# Designing a nanobody against molybdenum cofactor guanylyltransferase

The target is molybdenum cofactor guanylyltransferase from Comamonadaceae: MAEFSQAPAASPANTLCVVLAGGQGQRMGGVDKGLQLYQNQALVAWSLARLRAQSWGVAQHIGISANRNLEKYAALGYPVWADVRPGYDGPLQGVMASLQHANSWPVPLHYVLLVPCDTPHLPLDLALRLSSALAATPARLAAARANARTHPLACLLSLHVMPELGRYLDSGQRKVQTWMEACGVQWVDFDTPAYAANAFDNLNNLADLAARPPP

The starting nanobody, numbered sequentially along its chain, is: QVQLVESGGGLVQAGGSLRLSCAASGFTFSTKAMGWYRQAPGKEREFVAAIFWIGGNTYYADSVKGRFTISRDNAKNTVYLQMNSLKPEDTAVYYCAVYKPGIQRGGPPKTYWGQGTQVTVSS

Structure prediction before any mutation:
Amino acid sequence: MAEFSQAPAASPANTLCVVLAGGQGQRMGGVDKGLQLYQNQALVAWSLARLRAQSWGVAQHIGISANRNLEKYAALGYPVWADVRPGYDGPLQGVMASLQHANSWPVPLHYVLLVPCDTPHLPLDLALRLSSALAATPARLAAARANARTHPLACLLSLHVMPELGRYLDSGQRKVQTWMEACGVQWVDFDTPAYAANAFDNLNNLADLAARPPP
Amino acid sequence: QVQLVESGGGLVQAGGSLRLSCAASGFTFSTKAMGWYRQAPGKEREFVAAIFWIGGNTYYADSVKGRFTISRDNAKNTVYLQMNSLKPEDTAVYYCAVYKPGIQRGGPPKTYWGQGTQVTVSS
């Protein structure tokens, strides 16, 4: 029998870790959520810190998907890219851009790990749990679920999903979970009490900002 | 426009050393990752080494770890590959590469390649 499922497991060395900062921020008056302060740090900085602290190892390949304030994001010292096709609404444009950047990365990569910029308490074993799920199954993508609620933008994707995503987007579709389920996503549970109840809370759910940005 | 010019290739006996250089222009060198790839006759181009601008992080193919060292000089816009303990299987054309991501509304990412420099290791 051919050993097609023996592709290398996802690890820091073969995975591009991306913070998705391209959202619109409409519930916050159109502000750029990634640059809003939470406990005296920009949300994007929290997400970058969580990626760097993942238990599978120190992140080696990091980028930021953003559609505005690109220079401010780039000042953090990581590559920054906008959506490839302007005019599309929805997170899958940033996912496609991230897959394309991973495919052109200077080191051979096999996976992209995506995290939202507005979810500062993501579990530190997120990457390890998602990688283990892909290694244990034929699935080409795994995503987080917490207490029966899906969190599709906290996910690990094989680069092999890129043609199917391209077709999905070319057909005019944009719903993230619909695409993931069509690709056979493996949901990974991060339930209480083993995980904190606020692990996947976004900024809107954390009641309020700890402080507003100084002028 | 992006230009990458490799030099330093040549003929060397097994066990010997060579240092490749790649002079870069047409982009902001200090903020880009640089890499070396190689292609032997009849084979696909393969990754050799890469160096990132932040932290000086370096990456190597398993076949060259411990023998090759990638480095960069941002003042000279140059990336180097020090190749020690060369083996006949290291014989290939060596290519310098830069990854240049799109920013803002830019198009898809693009990798730029040099013309290559021949390295031949005789037994």

All structures and effects described here come from computer prediction, not measurement.

## 1. Y99E+P109A

In CDR3, Y99 hydrogen-bonds to target H101 and packs against H101, S104, W105 and P106, while P109 rests on target Q100, H101 and S104. Can glutamate and alanine replace them?

Predicted binding is greatly reduced, and the starting design remains the baseline. No reliable pose emerges, perhaps because both edits remove rings from the same patch.

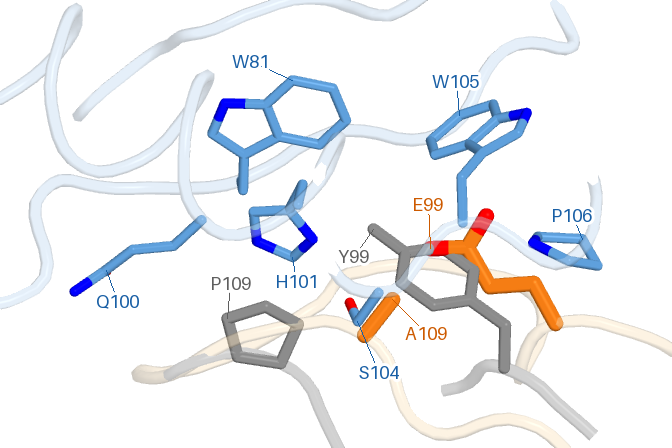
Y99E+P109A near target H101, S104, W105 and P106, with old side chains gray, new ones orange and target residues blue. These views use one predicted model apiece and draw its polar contacts as dashes; some don't hold up in repeat predictions, and the text doesn't count them.

## 2. F52L+G55D

In CDR2, F52 packs against target H61, W105 and P106, and G55 has no steady contact. What do leucine and aspartate bring?

Predicted affinity increases, making this the baseline. L52 only grazes target P106 and V107, and D55 makes no lasting contact, so the contacts do not explain the gain.

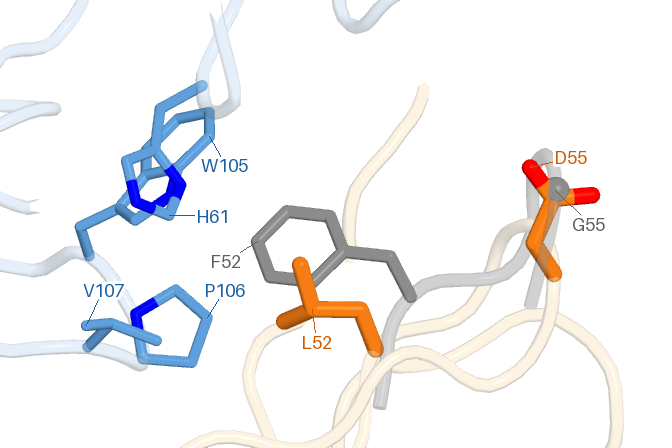
F52L+G55D with target H61, W105, P106 and V107.

## 3. Q104K+P109T

In CDR3, Q104 forms backbone hydrogen bonds with target V80 and A82 and packs against W81 and H101. P109 also meets target H101. How do lysine and threonine fare?

The pair is predicted to impair binding severely, with no dependable pose. A positive charge beside target W81 or the loss of proline's rigidity could be responsible.

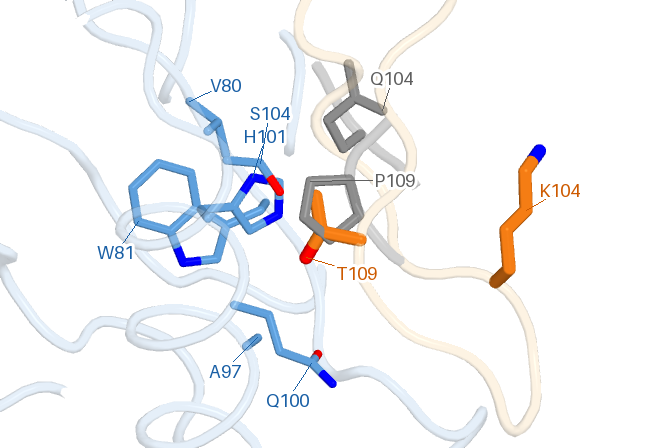
Q104K+P109T near target V80, W81, Q100, H101 and S104.

## 4. G102M+G107L

These CDR3 glycines pair backbone to backbone with target V80 and V84, respectively. Would side chains help?

Predicted affinity decreases. M102 keeps its hydrogen bond and reaches target G77 and Y78, but L107 trades its bond for packing on V84. Glycine may permit a backbone shape that added packing cannot compensate for.

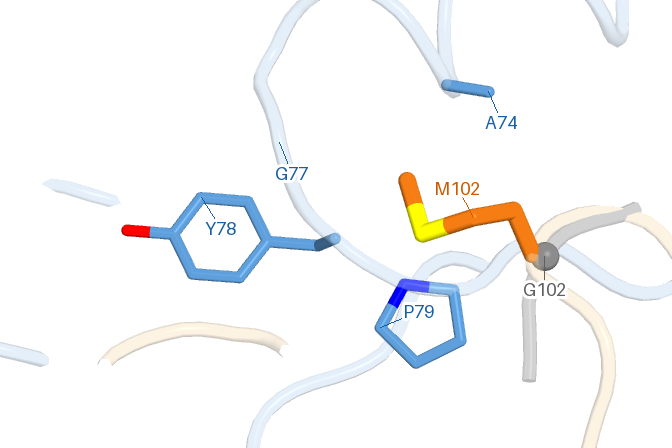
G102M beside target A74, G77, Y78 and P79.

## 5. Y59R+G106T

CDR2's Y59 hydrogen-bonds to target Q60 and lies against Q60, H61 and V107. CDR3's G106 brushes target A82, D83 and V84. What happens with arginine and threonine?

Predicted binding is sharply reduced, and the pose is uncertain. Arginine may be a poor substitute for the flat ring, or threonine may strain the loop.

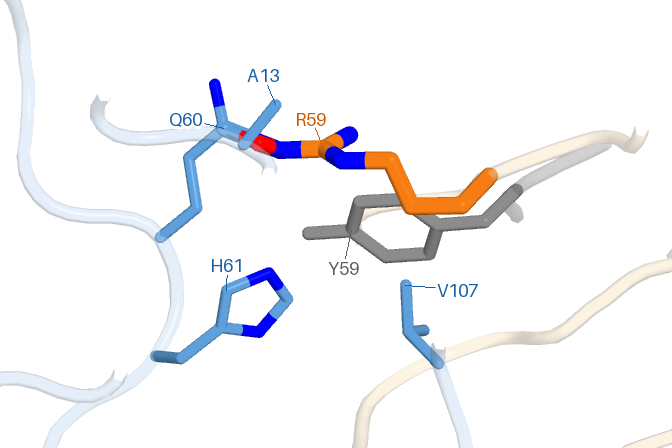
Y59R near target A13, Q60, H61 and V107.

## 6. I103V+Q104K

CDR3's I103 sits against the target helix bearing L70, E71 and A74, while Q104 contacts target V80, W81, A82 and H101. How does a shorter side chain work alongside lysine?

Predicted affinity decreases steeply, with no convincing pose. Both candidates carrying Q104K fare badly, casting suspicion on lysine, though neither isolates it.

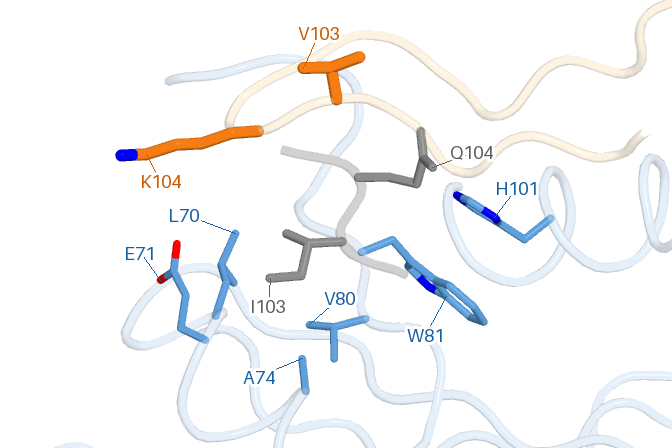
I103V+Q104K laid onto the earlier design's pose, near target L70, E71, A74 and W81.

## 7. L52I+T111H

L52 lightly touches target P106 and V107, and CDR3's T111 skims target S104. Can isoleucine and histidine make more of these margins?

These edits are predicted to impair binding. H111 hydrogen-bonds to target S104's backbone, while I52 still makes only glancing contacts. Binder W53 and Q104 lose their packing on target P79 and W81, respectively, which may outweigh the new bond.

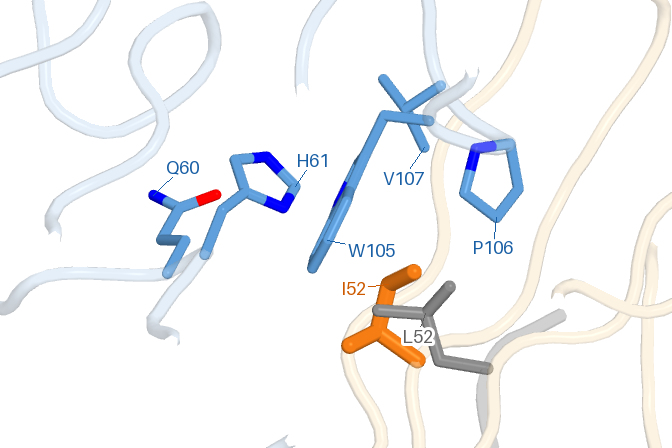
L52I with target Q60, H61, W105, P106 and V107.

## 8. Y99F+K100P

Y99 hydrogen-bonds to target H101 and packs against S104, W105 and P106. Its neighbor K100 has no steady contact. What follows from removing a hydroxyl and adding a proline?

Predicted binding is greatly improved, and this candidate becomes the baseline. F99 gives up the hydrogen bond but stays on target W105 and P106, and P100 packs against target S104. Proline may also brace CDR3, although the two contributions cannot be separated.

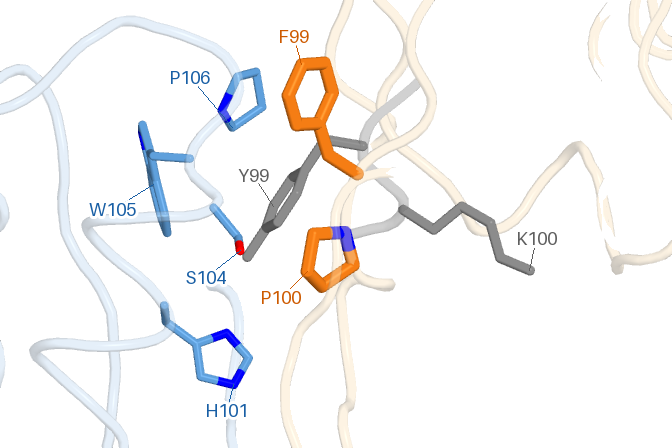
Y99F+K100P with target H101, S104, W105 and P106.

## 9. A33Y+W53I

CDR1's A33 packs against target P106, and CDR2's W53 against target P79. What if one grows and the other shrinks?

Predicted affinity decreases markedly. Y33 hydrogen-bonds to target Q60 and H61 and packs against W105 and P106, but I53 loses contact and binder P100 leaves target S104. Crowding at position 33 or the missing tryptophan could explain the result.

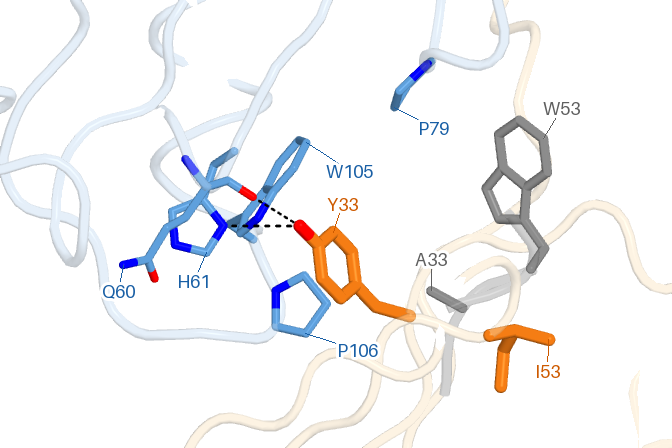
A33Y+W53I with target Q60, H61, P79, W105 and P106.

## 10. D55G+P100K

D55 has no steady partner, while P100 rests on target S104. What does restoring both starting residues do?

The reversal is predicted to impair binding heavily, leaving no reliable pose. F99 is still present, so it appears insufficient without P100, D55 or both.

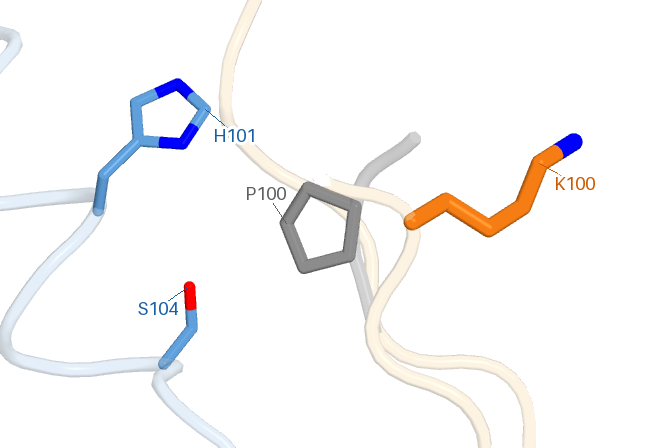
P100K near target H101 and S104.

## 11. F99Y+Q104I

F99 packs against target W105 and P106, and Q104 contacts target V80, W81, A82 and H101. How do tyrosine and isoleucine compare?

Predicted binding is much reduced. Y99 regains its bond to target H101, and I104 keeps glutamine's contacts, but binder A50 leaves target P106 and binder P100 leaves target S104. The restored hydrogen bond seems unable to offset such shifts.

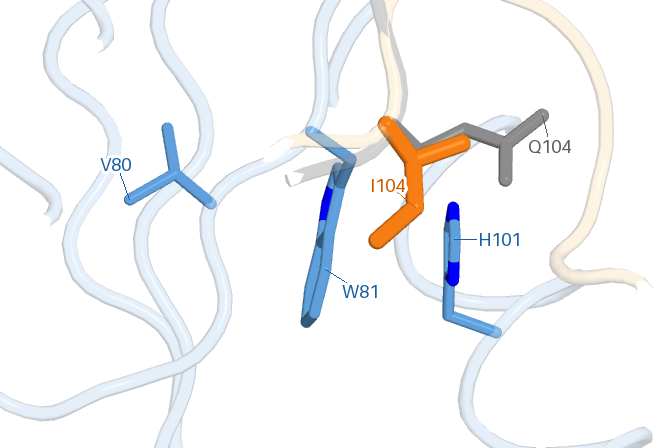
Q104I with target V80, W81 and H101.

## 12. L52F+P109N

In this baseline, L52 packs against target P106, and P109 against target Q100 and H101. What comes of phenylalanine and a polar asparagine?

Predicted affinity decreases substantially. F52 adds contact with target W105, and N109 hydrogen-bonds to target H101 and S104. However, binder G107 loses its backbone bond to target V84, suggesting that proline holds this stretch in place.

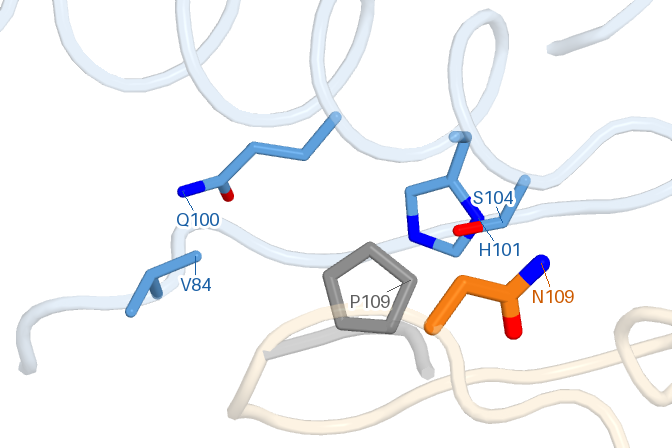
P109N with target V84, Q100, H101 and S104.

## 13. L52F+Y59F+P108T

L52 meets target P106, while Y59 hydrogen-bonds to target Q60's backbone and packs against H61 and V107. CDR3's P108 grazes target V84. How do two phenylalanines and a threonine fare?

Together they are predicted to improve binding, giving a new baseline. F52 covers target W105 and P106, F59 keeps its packing without the hydrogen bond, and T108 brushes target V84 and Q100. No edit earns sole credit, but F52's presence here points toward P109N as the previous candidate's problem.

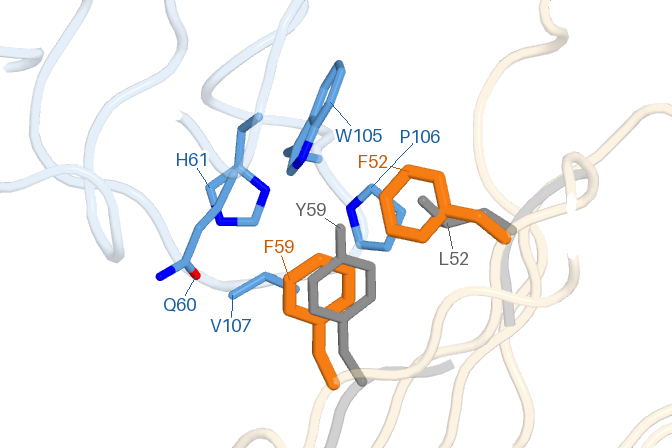
L52F+Y59F with target Q60, H61, W105, P106 and V107.

## 14. F52W+G107L

F52 lies against target W105 and P106, and G107 bonds through its backbone to target V84. Is there room for larger residues?

Predicted binding is drastically reduced, with no trustworthy pose. Tryptophan may be too bulky, and G107L, now in a second weaker candidate, may disrupt the backbone pairing.

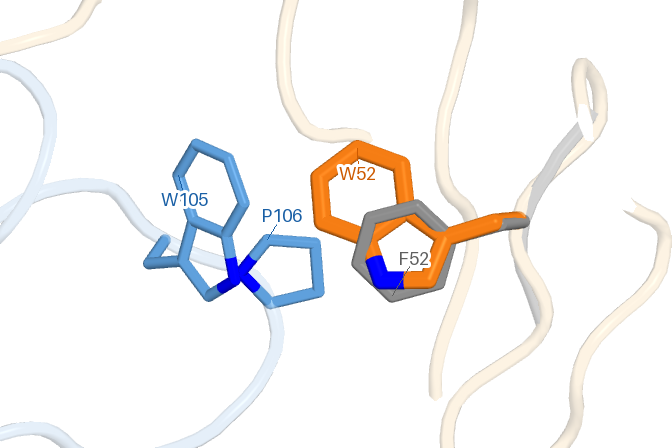
F52W laid onto the earlier design's pose, near target W105 and P106.

## 15. F59K+I103F

F59 packs against target H61 and V107, and I103 against target L70, E71 and A74. What do lysine and phenylalanine do here?

Predicted affinity decreases sharply. The pose shifts, neither new residue holds a steady contact, and binder Q104 leaves target W81. Losing packing at two separate patches plausibly dislodges the nanobody.

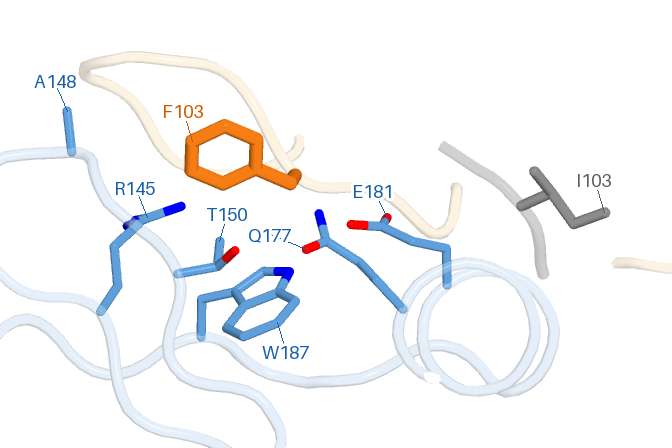
I103F with the old binder laid onto the new pose, near target R145, A148, T150, Q177, E181 and W187.

## What this target wants

Candidate 13 is the best design, with a confidently modelled interface and predicted binding greatly improved over the start. It carries G55D+Y59F+Y99F+K100P+P108T, with F52 restored.

Its sequence is: QVQLVESGGGLVQAGGSLRLSCAASGFTFSTKAMGWYRQAPGKEREFVAAIFWIDGNTFYADSVKGRFTISRDNAKNTVYLQMNSLKPEDTAVYYCAVFPPGIQRGGTPKTYWGQGTQVTVSS

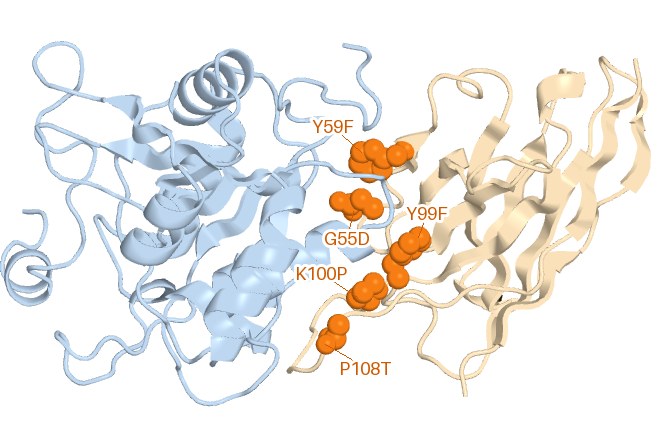
The final complex, with the target pale blue, the binder pale orange and side chains that differ from the start as orange spheres.

The predictions favor nonpolar packing around the target's W105–P108 loop. Binder A33, F47, A50, F52, F59 and F99 supply it, with Y37 hydrogen-bonding to target P106's backbone. Phenylalanine serves at positions 59 and 99 without tyrosine's hydrogen bonds. Nearby, binder W53 and I54 cover target P79 and G77.

They also favor a CDR3 whose G102, Q104 and G107 pair with the target backbone at V80, A82 and V84. Binder P100 and P109 rest on the target's Q100–S104 helix. Binder I103 packs against the helix bearing target L70, where binder R105 forms a salt bridge with target E71.

Because edits always came in combination, the cautions are inferences. The predictions disfavor charged residues at binder positions 59, 99 and 104, extra bulk at 33, 103 and 107, and replacing either P100 or P109. Added hydrogen bonds do not appear to repay the loss of existing packing or backbone pairing.